# Side-chain swaps in a nanobody against Kirola

The target was Kirola, from Asteroideae: MALVGKRVAQIDTKCNRDAFHRLLRYNPYDLCNVAPAHIQGCELHEGEWGAVGSILKWNWLVDGQPQHTKELIEFADENNKSITFRVLEGEIMQIYKRIAANVRADQNGENCLVTWTVEYEKINEDVPDPDSIIDFAYNLTKDIETHHLK

The starting nanobody, numbered sequentially along its chain: QVQLVESGGGSVQAGGSLRLSCAASGKSTSFFYMGWFRQAPGKEREGVAALNKKDGSTYYADSVKGRFTVSLDNAKNTVYLQMNSLKPEDTALYYCAASNIYVDGDKFGPRNIYWGQGTQVTVSA

Predicted complex (target, then binder):
Amino acid sequence: MALVGKRVAQIDTKCNRDAFHRLLRYNPYDLCNVAPAHIQGCELHEGEWGAVGSILKWNWLVDGQPQHTKELIEFADENNKSITFRVLEGEIMQIYKRIAANVRADQNGENCLVTWTVEYEKINEDVPDPDSIIDFAYNLTKDIETHHLK
Amino acid sequence: QVQLVESGGGSVQAGGSLRLSCAASGKSTSFFYMGWFRQAPGKEREGVAALNKKDGSTYYADSVKGRFTVSLDNAKNTVYLQMNSLKPEDTALYYCAASNIYVDGDKFGPRNIYWGQGTQVTVSA
Repeated sequence: MALVGKRVAQIDTKCNRDAFHRLLRYNPYDLCNVAPAHIQGCELHEGEWGAVGSILKWNWLVDGQPQHTKELIEFADENNKSITFRVLEGEIMQIYKRIAANVRADQNGENCLVTWTVEYEKINEDVPDPDSIIDFAYNLTKDIETHHLK
Repeated sequence: QVQLVESGGGSVQAGGSLRLSCAASGKSTSFFYMGWFRQAPGKEREGVAALNKKDGSTYYADSVKGRFTVSLDNAKNTVYLQMNSLKPEDTALYYCAASNIYVDGDKFGPRNIYWGQGTQVTVSA
């Protein structure tokens, strides 16, 4: 009975490593144009675009359920093309006591290996594992691949 | 596009053997996982055997351990399921599955993106 857990998903993509990270970190406001089925908007709530410690407001959709989250850029590493978003507020906090997602882009031959790591603590044992968040991460990644990085 | 084409299904007496094949076409070498699922009438689809393409690790359902073997021929882009000592309860529609997404802790790749059409295996008493 584990309330604290982690899910790691890896996706082999044709994305450009630098462009993938730049979109997620510095230009996430473009995601509503890149992946409109999954992201409806991203606004800067506090700080600066791409800066660790800044807070973003996200409008997104998972399993047909609208989500409105405030998320802290908790960590970012330009060399490793890695960024962590920690949820501070939102509907998802009704079932997860804590939840954060790291995404990194690694060079994989001519391709780019995208790794999503979701760390969480459920409010109780009846909460399902966040497979829907993994599905969201996969679909977002494929839409990015299709739209800008071919 | 990835297409998965199964073959090798059929009818066999209990105690017999069958070898299933699944050929992938139009794919890159990007799959993390290829495996086999089955669905008997009135039951949920279940994982049978899986192979992680990157490191060669294999996983088996408890009900088939020691009887079934999953293997991969990289040159032919083909995964096999050798089924020995077959029992009537192995009767099911067997599906090949593959994913370019891998979720840690998943033995049979429940995040499978590509599915074959299935091949029937029937084991008579």

All structures and binding outcomes here were predicted by modelling, not measured.

## 1. Positions 100 and 101

The first variant put phenylalanine in place of Asn100 and valine in place of Ile101, in the binder's CDR3 loop. The starting design had no reliable pose from which to read contacts. The pair seemed unfavorable to predicted binding and was dropped. The pose remained uncertain, leaving no structural explanation.

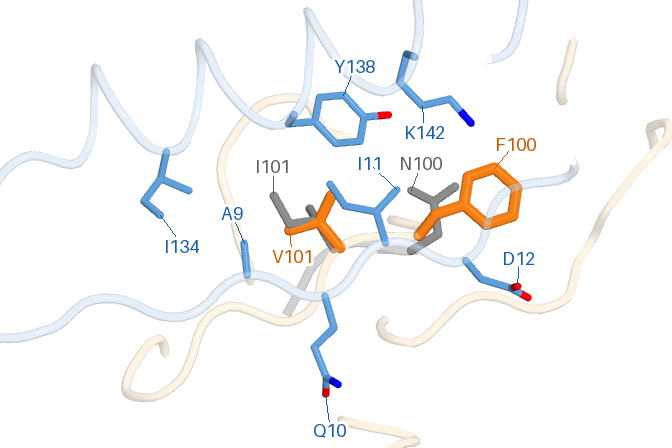
Phe100 and Val101 near target Gln10, Ile11 and Tyr138, with old side chains gray, new ones orange and target residues blue. Only one of the repeated predictions is pictured each time, with dashes for its possible hydrogen bonds; the description keeps to bonds found in a majority of the models.

## 2. Positions 100, 101 and 103

Tryptophan went in place of Asn100, histidine in place of Ile101 and glutamine in place of Val103, again with no known contacts to lose. As far as modelled binding went, the combination was detrimental. It too lacked a dependable pose, and the starting design stayed.

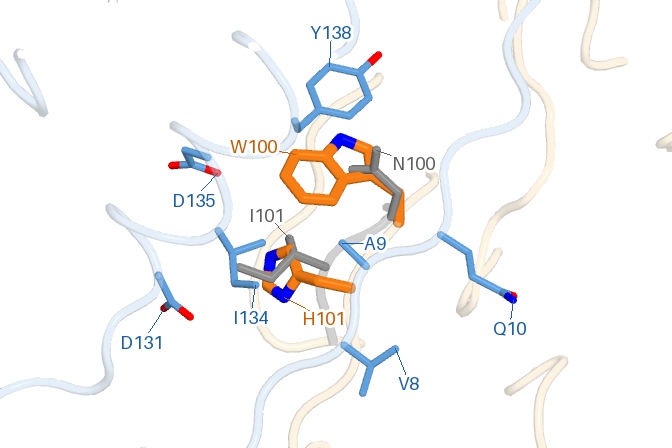
Trp100 and His101 near target Ala9, Ile134 and Tyr138, with the old binder overlaid on the new pose.

## 3. Position 32

Arginine was tried in place of Phe32, a CDR1 residue with no established target partner. Versus the starting design, this variant was predicted to be the weaker binder and was discarded. The long, charged side chain brought no settled pose.

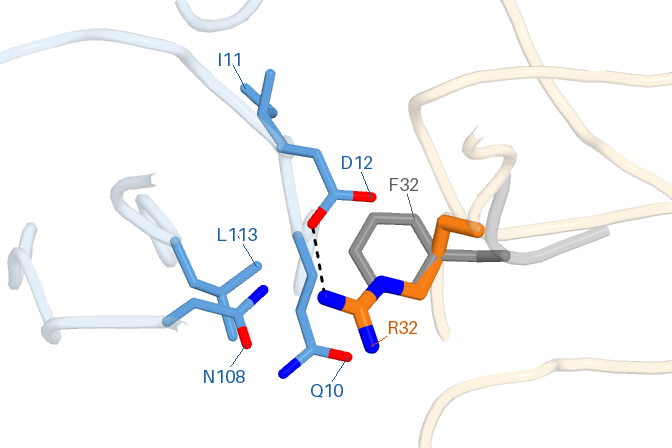
Arginine in place of Phe32, near target Gln10, Asp12 and Leu113.

## 4. Position 32

Isoleucine was next tried in place of Phe32, whose contacts were still undefined. The computed verdict on binding was a large improvement, making this the best design so far. A credible pose emerged, with Ile32 resting against Gln10 on a target strand. A compact, branched side chain probably fitted where phenylalanine and arginine were too large.

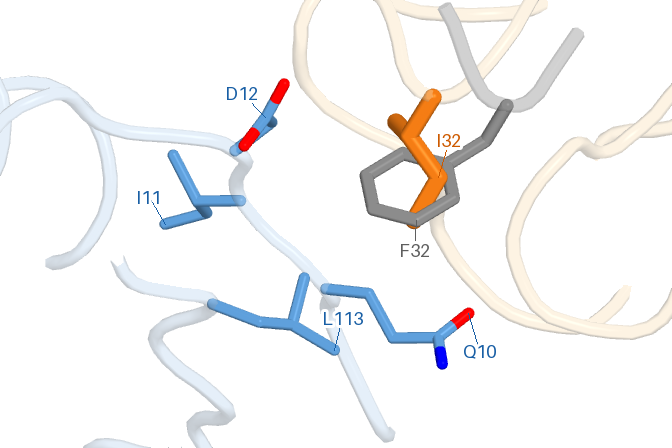
Isoleucine in place of Phe32, with target Gln10, Ile11, Asp12 and Leu113.

## 5. Positions 54, 110 and 113

This variant had valine in place of Lys54 in CDR2, and in CDR3 asparagine in place of Pro110 and histidine in place of Ile113. Lys54 had lain against target Gln10 and Leu113; the others had no lasting contacts.

Next to the best design so far, it was predicted to bind better, and all three swaps were kept. Val54 retained only Gln10, Asn110 had no regular partner, and His113 met Tyr138 on a target helix. That ring-to-ring contact may have helped, though no swap was tested alone.

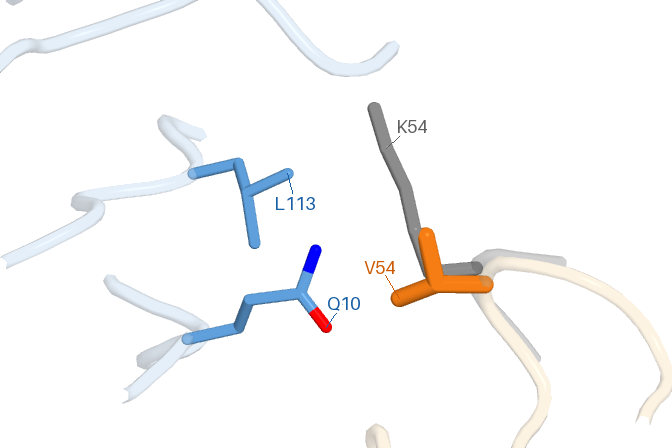
Valine in place of Lys54, with target Gln10 and Leu113.

## 6. Positions 102 and 107

Phenylalanine went in place of Tyr102 and tyrosine in place of Lys107. Tyr102 had formed a backbone-to-backbone hydrogen bond with target Gln10, while Lys107 had no consistent contact.

The variant bound better in the model and was carried forward. Phe102 preserved the backbone bond, and Tyr107 found no stable partner. Elsewhere, binder Asn52 gained a hydrogen bond to Gln10, Val54 left Gln10, and Asp104 lost its packing and salt bridge with target Arg7. These mixed changes did not clearly explain the gain.

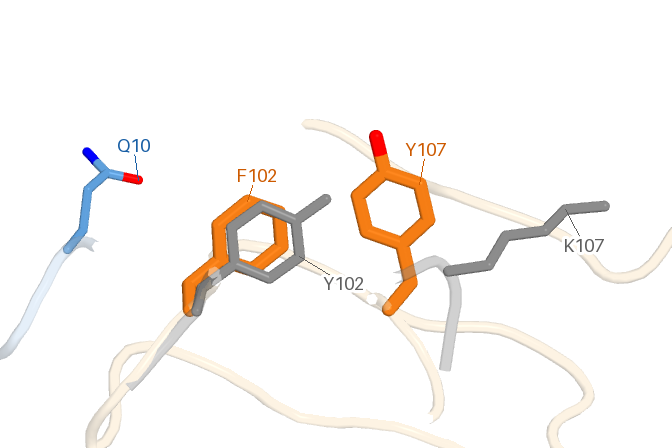
Phe102 and Tyr107 in place of tyrosine and lysine, with target Gln10.

## 7. Position 104

Glutamate was tried in place of Asp104, whose backbone was hydrogen-bonded to that of target Val8. The swap seemed inconsequential for predicted binding and was not adopted. Glu104 kept the bond and added packing against Val8, but its extra methylene apparently contributed little.

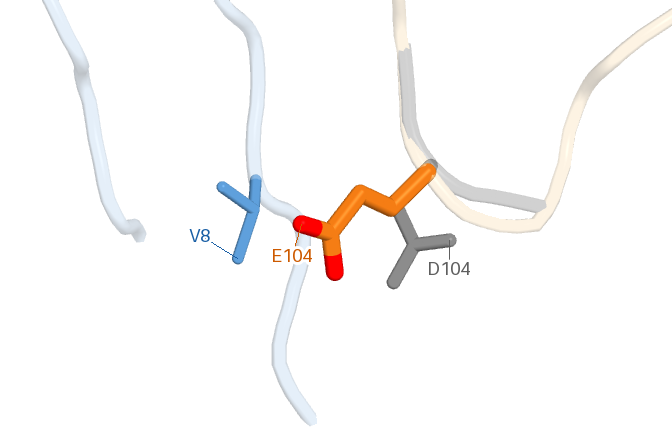
Glutamate in place of Asp104, beside target Val8.

## 8. Positions 30, 32 and 113

Glycine went in place of Ser30, methionine in place of Ile32 and tyrosine in place of His113. Ser30 had grazed target Asp12 and Asn111, Ile32 had rested on Gln10, and His113 had both packed against and hydrogen-bonded to Tyr138.

For computed binding, the set was strongly detrimental and was rejected. Gly30 only brushed Asp12, while Met32 spread across target Gln10, Ile11, Asp12 and Leu113. Tyr113 lost hold of Tyr138, and binder Arg111 lost its salt bridge to Asp135. Weakened contact with the helix was a plausible cause, as was crowding at position 32.

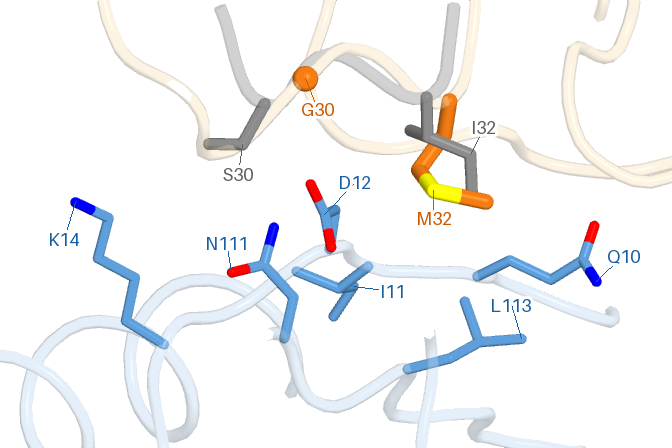
Met32 and Gly30 near target Gln10, Asp12, Asn111 and Leu113.

## 9. Positions 30 and 111

This variant had arginine in place of Ser30 and glycine in place of Arg111. Ser30 had skimmed target Asp12 and Asn111. Binder Arg111 had formed a salt bridge with Asp135 while lying near the target's similarly charged Arg7.

Versus the best design so far, it was predicted to be much the weaker binder and was dropped. Arg30 paired with Asp12 and Ile32 gained contact with Ile11 and Asp12, but Gly111 held nothing. The added strand contacts perhaps could not replace a side chain reaching the helix.

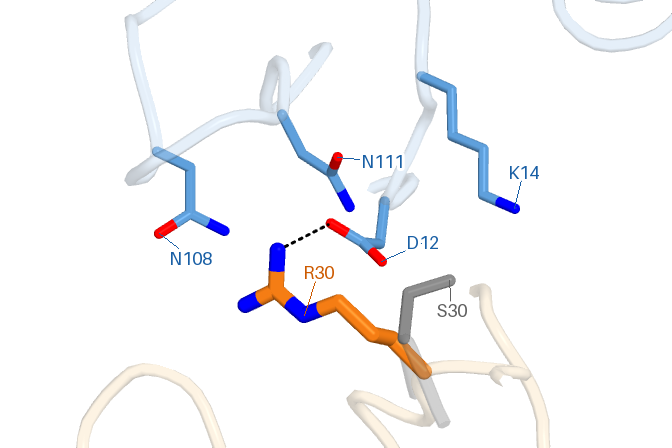
Arginine in place of Ser30, with target Asp12, Lys14, Asn108 and Asn111.

## 10. Positions 100 and 104

Glycine went in place of Asn100, together with glutamate in place of Asp104. Asn100 had shared a backbone hydrogen bond with target Asp12, and had packed against and hydrogen-bonded to Tyr138. Asp104 had its backbone bond to Val8.

The modelled verdict on binding was an improvement, and both swaps were retained. Gly100 only lightly touched Gln10, Ile11, Asp12 and Tyr138, while Glu104 behaved as in variant 7. Since glutamate alone had been neutral, glycine was probably responsible. The lost bonds did not explain this, but glycine may have eased crowding or backbone strain.

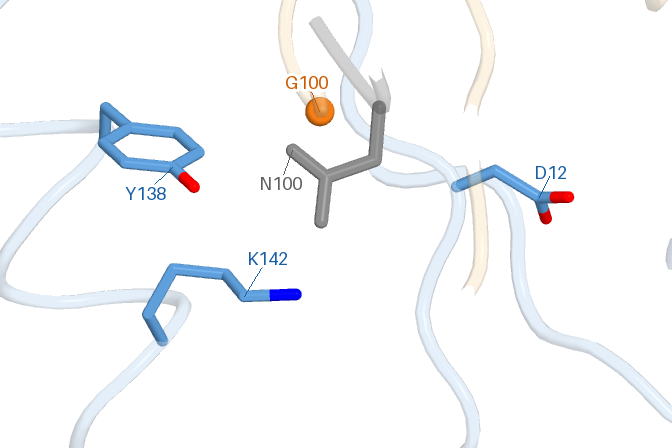
Glycine in place of Asn100, with target Asp12, Tyr138 and Lys142.

## 11. Position 32

Leucine was tried in place of Ile32, which sat against target Gln10. Next to the best design so far, this variant was expected to bind far worse, and isoleucine stayed. Like methionine, Leu32 reached Gln10, Ile11, Asp12 and Leu113 of the target. Because leucine and isoleucine are isomers, shape was the likely issue: branching next to the backbone may have suited this spot better.

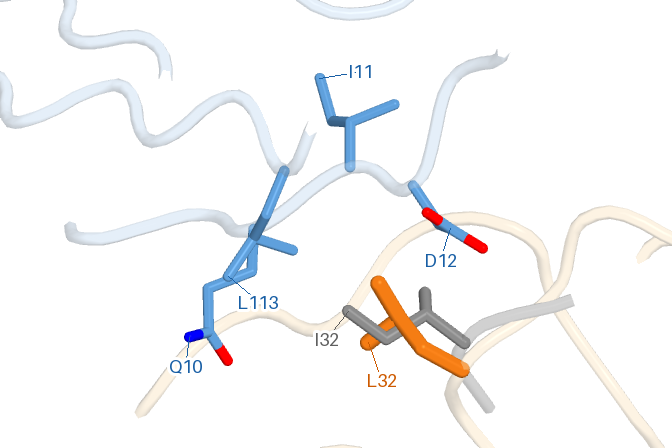
Leucine in place of Ile32, with target Gln10, Ile11, Asp12 and Leu113.

## 12. Positions 111 and 112

Phenylalanine went in place of Arg111 and isoleucine in place of Asn112. Arg111 had formed salt bridges with target Asp131 and Asp135, still close to Arg7. Asn112 had no persistent contact.

The variant was predicted to bind better and became the best design so far. Phe111 lay against Asp131 and Ile134, while Ile112 had no steady partner. Binder Val54 gained contact with Asp12, and His113 lost its hydrogen bond to Tyr138. Nonpolar packing and relief from Arg7's repulsion may have outweighed the salt bridges, although Ile112 could also have contributed.

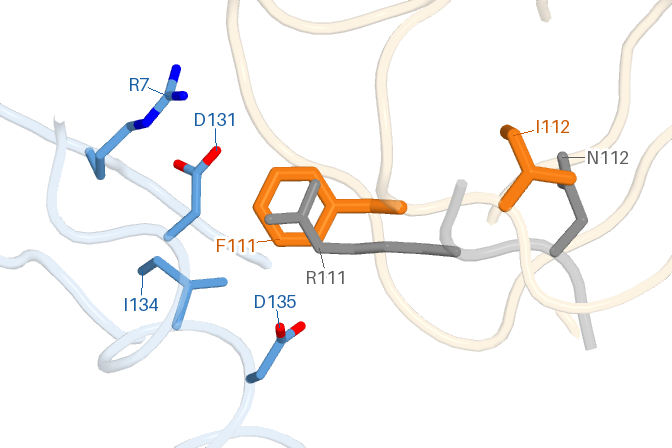
Phe111 and Ile112, with target Arg7, Asp131, Ile134 and Asp135.

## 13. Position 104

Tryptophan was tried in place of Glu104, which packed against target Val8 and bonded to its backbone. The swap seemed highly unfavorable to computed binding and was discarded. Trp104 preserved both interactions, and binder Asp106 even lost its like-charge approach to Asp131, so the contacts did not explain the decline. Since aspartate and glutamate had performed alike, the position may have needed an acidic or less bulky residue.

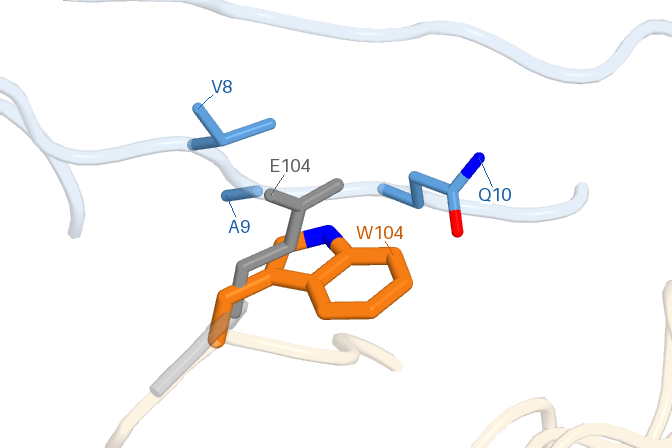
Tryptophan in place of Glu104, with target Val8, Ala9 and Gln10.

## 14. Positions 102, 104 and 111

Three original residues returned: tyrosine in place of Phe102, aspartate in place of Glu104 and arginine in place of Phe111. The outgoing residues had respectively engaged the target at Gln10, at Val8, and at Asp131 and Ile134.

For predicted binding, the reversal was detrimental and was not kept. The backbone bonds survived, but packing on Val8 and Ile134 disappeared, as did Val54's contact with Asp12. Arg111 regained its salt bridges and hydrogen-bonded to Asp131's backbone, yet again lay near Arg7. This supported a preference for phenylalanine at 111 without isolating it.

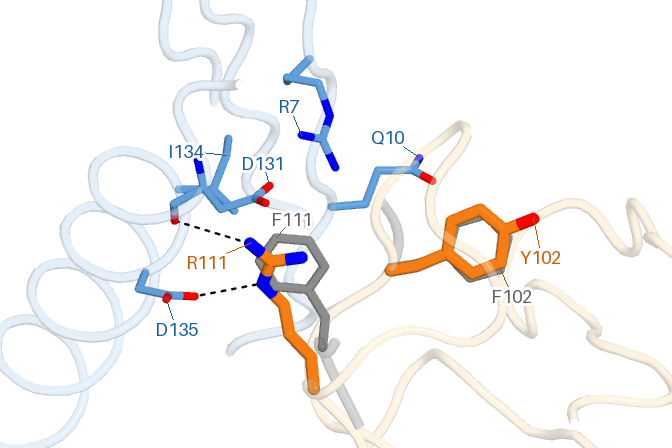
Arg111 and Tyr102, with target Arg7, Gln10, Asp131, Ile134 and Asp135.

## 15. Positions 30, 110 and 113

Alanine went in place of Ser30, glutamine in place of Asn110 and asparagine in place of His113. Ser30 had brushed target Asp12 and Asn111, Asn110 had grazed Asp131, and His113 had rested against Tyr138.

Versus the best design so far, this was predicted to be the weaker binder and was set aside. Ala30 lost contact, Gln110 hydrogen-bonded to Asp131, and Asn113 only skimmed Tyr138. The lost ring packing may have cost more than the new bond supplied.

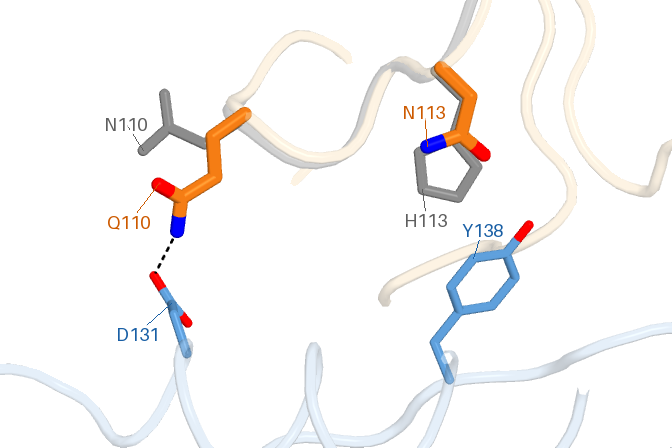
Asn113 and Gln110, with target Asp131 and Tyr138.

## 16. Positions 30 and 111

This variant had lysine in place of Ser30, which lightly touched target Asp12 and Asn111, and leucine in place of Phe111, which lay against Asp131 and Ile134.

The computed verdict on binding was much worse, and neither swap was kept. Lys30 reached target Thr13 and Lys14 and formed a salt bridge with Glu145, while Leu111 merely grazed Asp135. As in variant 9, a new charge pair accompanied lost helix contact, and either swap could have been responsible.

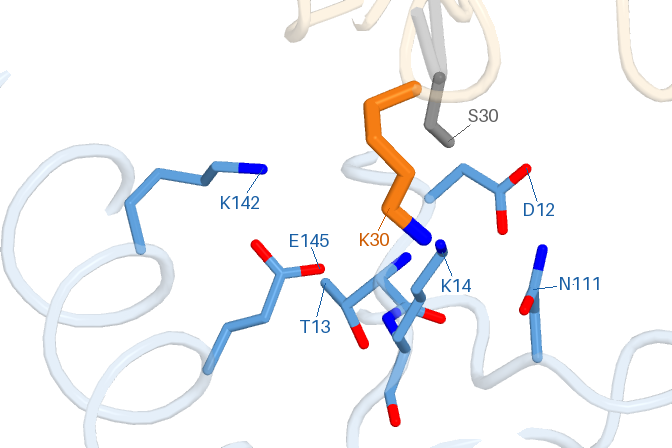
Lysine in place of Ser30, with target Asp12, Thr13, Lys14 and Glu145.

## What the predictions favored

Variant 12 was the best overall, with a confidently modelled interface and far better predicted binding than the start.

Its sequence was: QVQLVESGGGSVQAGGSLRLSCAASGKSTSFIYMGWFRQAPGKEREGVAALNKVDGSTYYADSVKGRFTVSLDNAKNTVYLQMNSLKPEDTALYYCAASGIFVEGDYFGNFIHYWGQGTQVTVSA

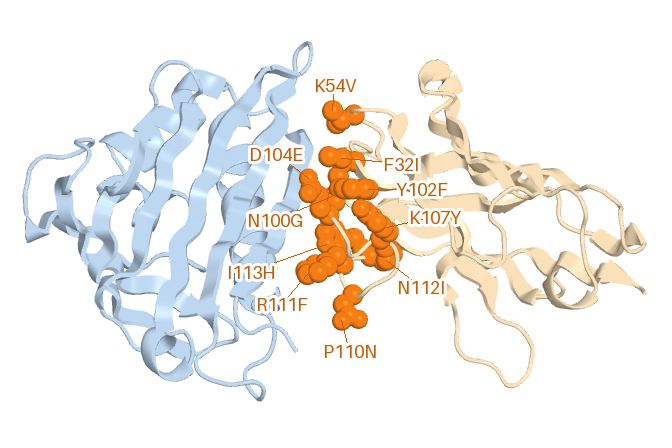
The final complex, with Kirola pale blue, the nanobody pale orange and side chains that differ from the start as orange spheres.

The predictions favored a binder spanning Kirola's strand from Arg7 to Asp12 and its helix from Asp131 to Tyr138. Along the strand, binder Phe102 and Glu104 made backbone hydrogen bonds to Gln10 and Val8. Binder Ile32 and Asn52 also engaged Gln10, Val54 covered target Asp12 and Leu113, and Asp106 paired with Arg7 despite lying near Asp131. Binder Ile101 bridged strand and helix through Ala9, Ile11 and Tyr138, while Phe111 met Asp131 and Ile134, and His113 met Tyr138.

The clearest preferences were for isoleucine at binder position 32 and an acidic residue at 104, with glycine probably best at 100. Phenylalanine at 111, histidine at 113 and serine at 30 were supported only by combined swaps. The predictions argued against leucine, phenylalanine or arginine at 32, tryptophan at 104 and, less certainly, large rings at 100. They also discouraged giving up contact with the helix in exchange for new salt bridges or hydrogen bonds.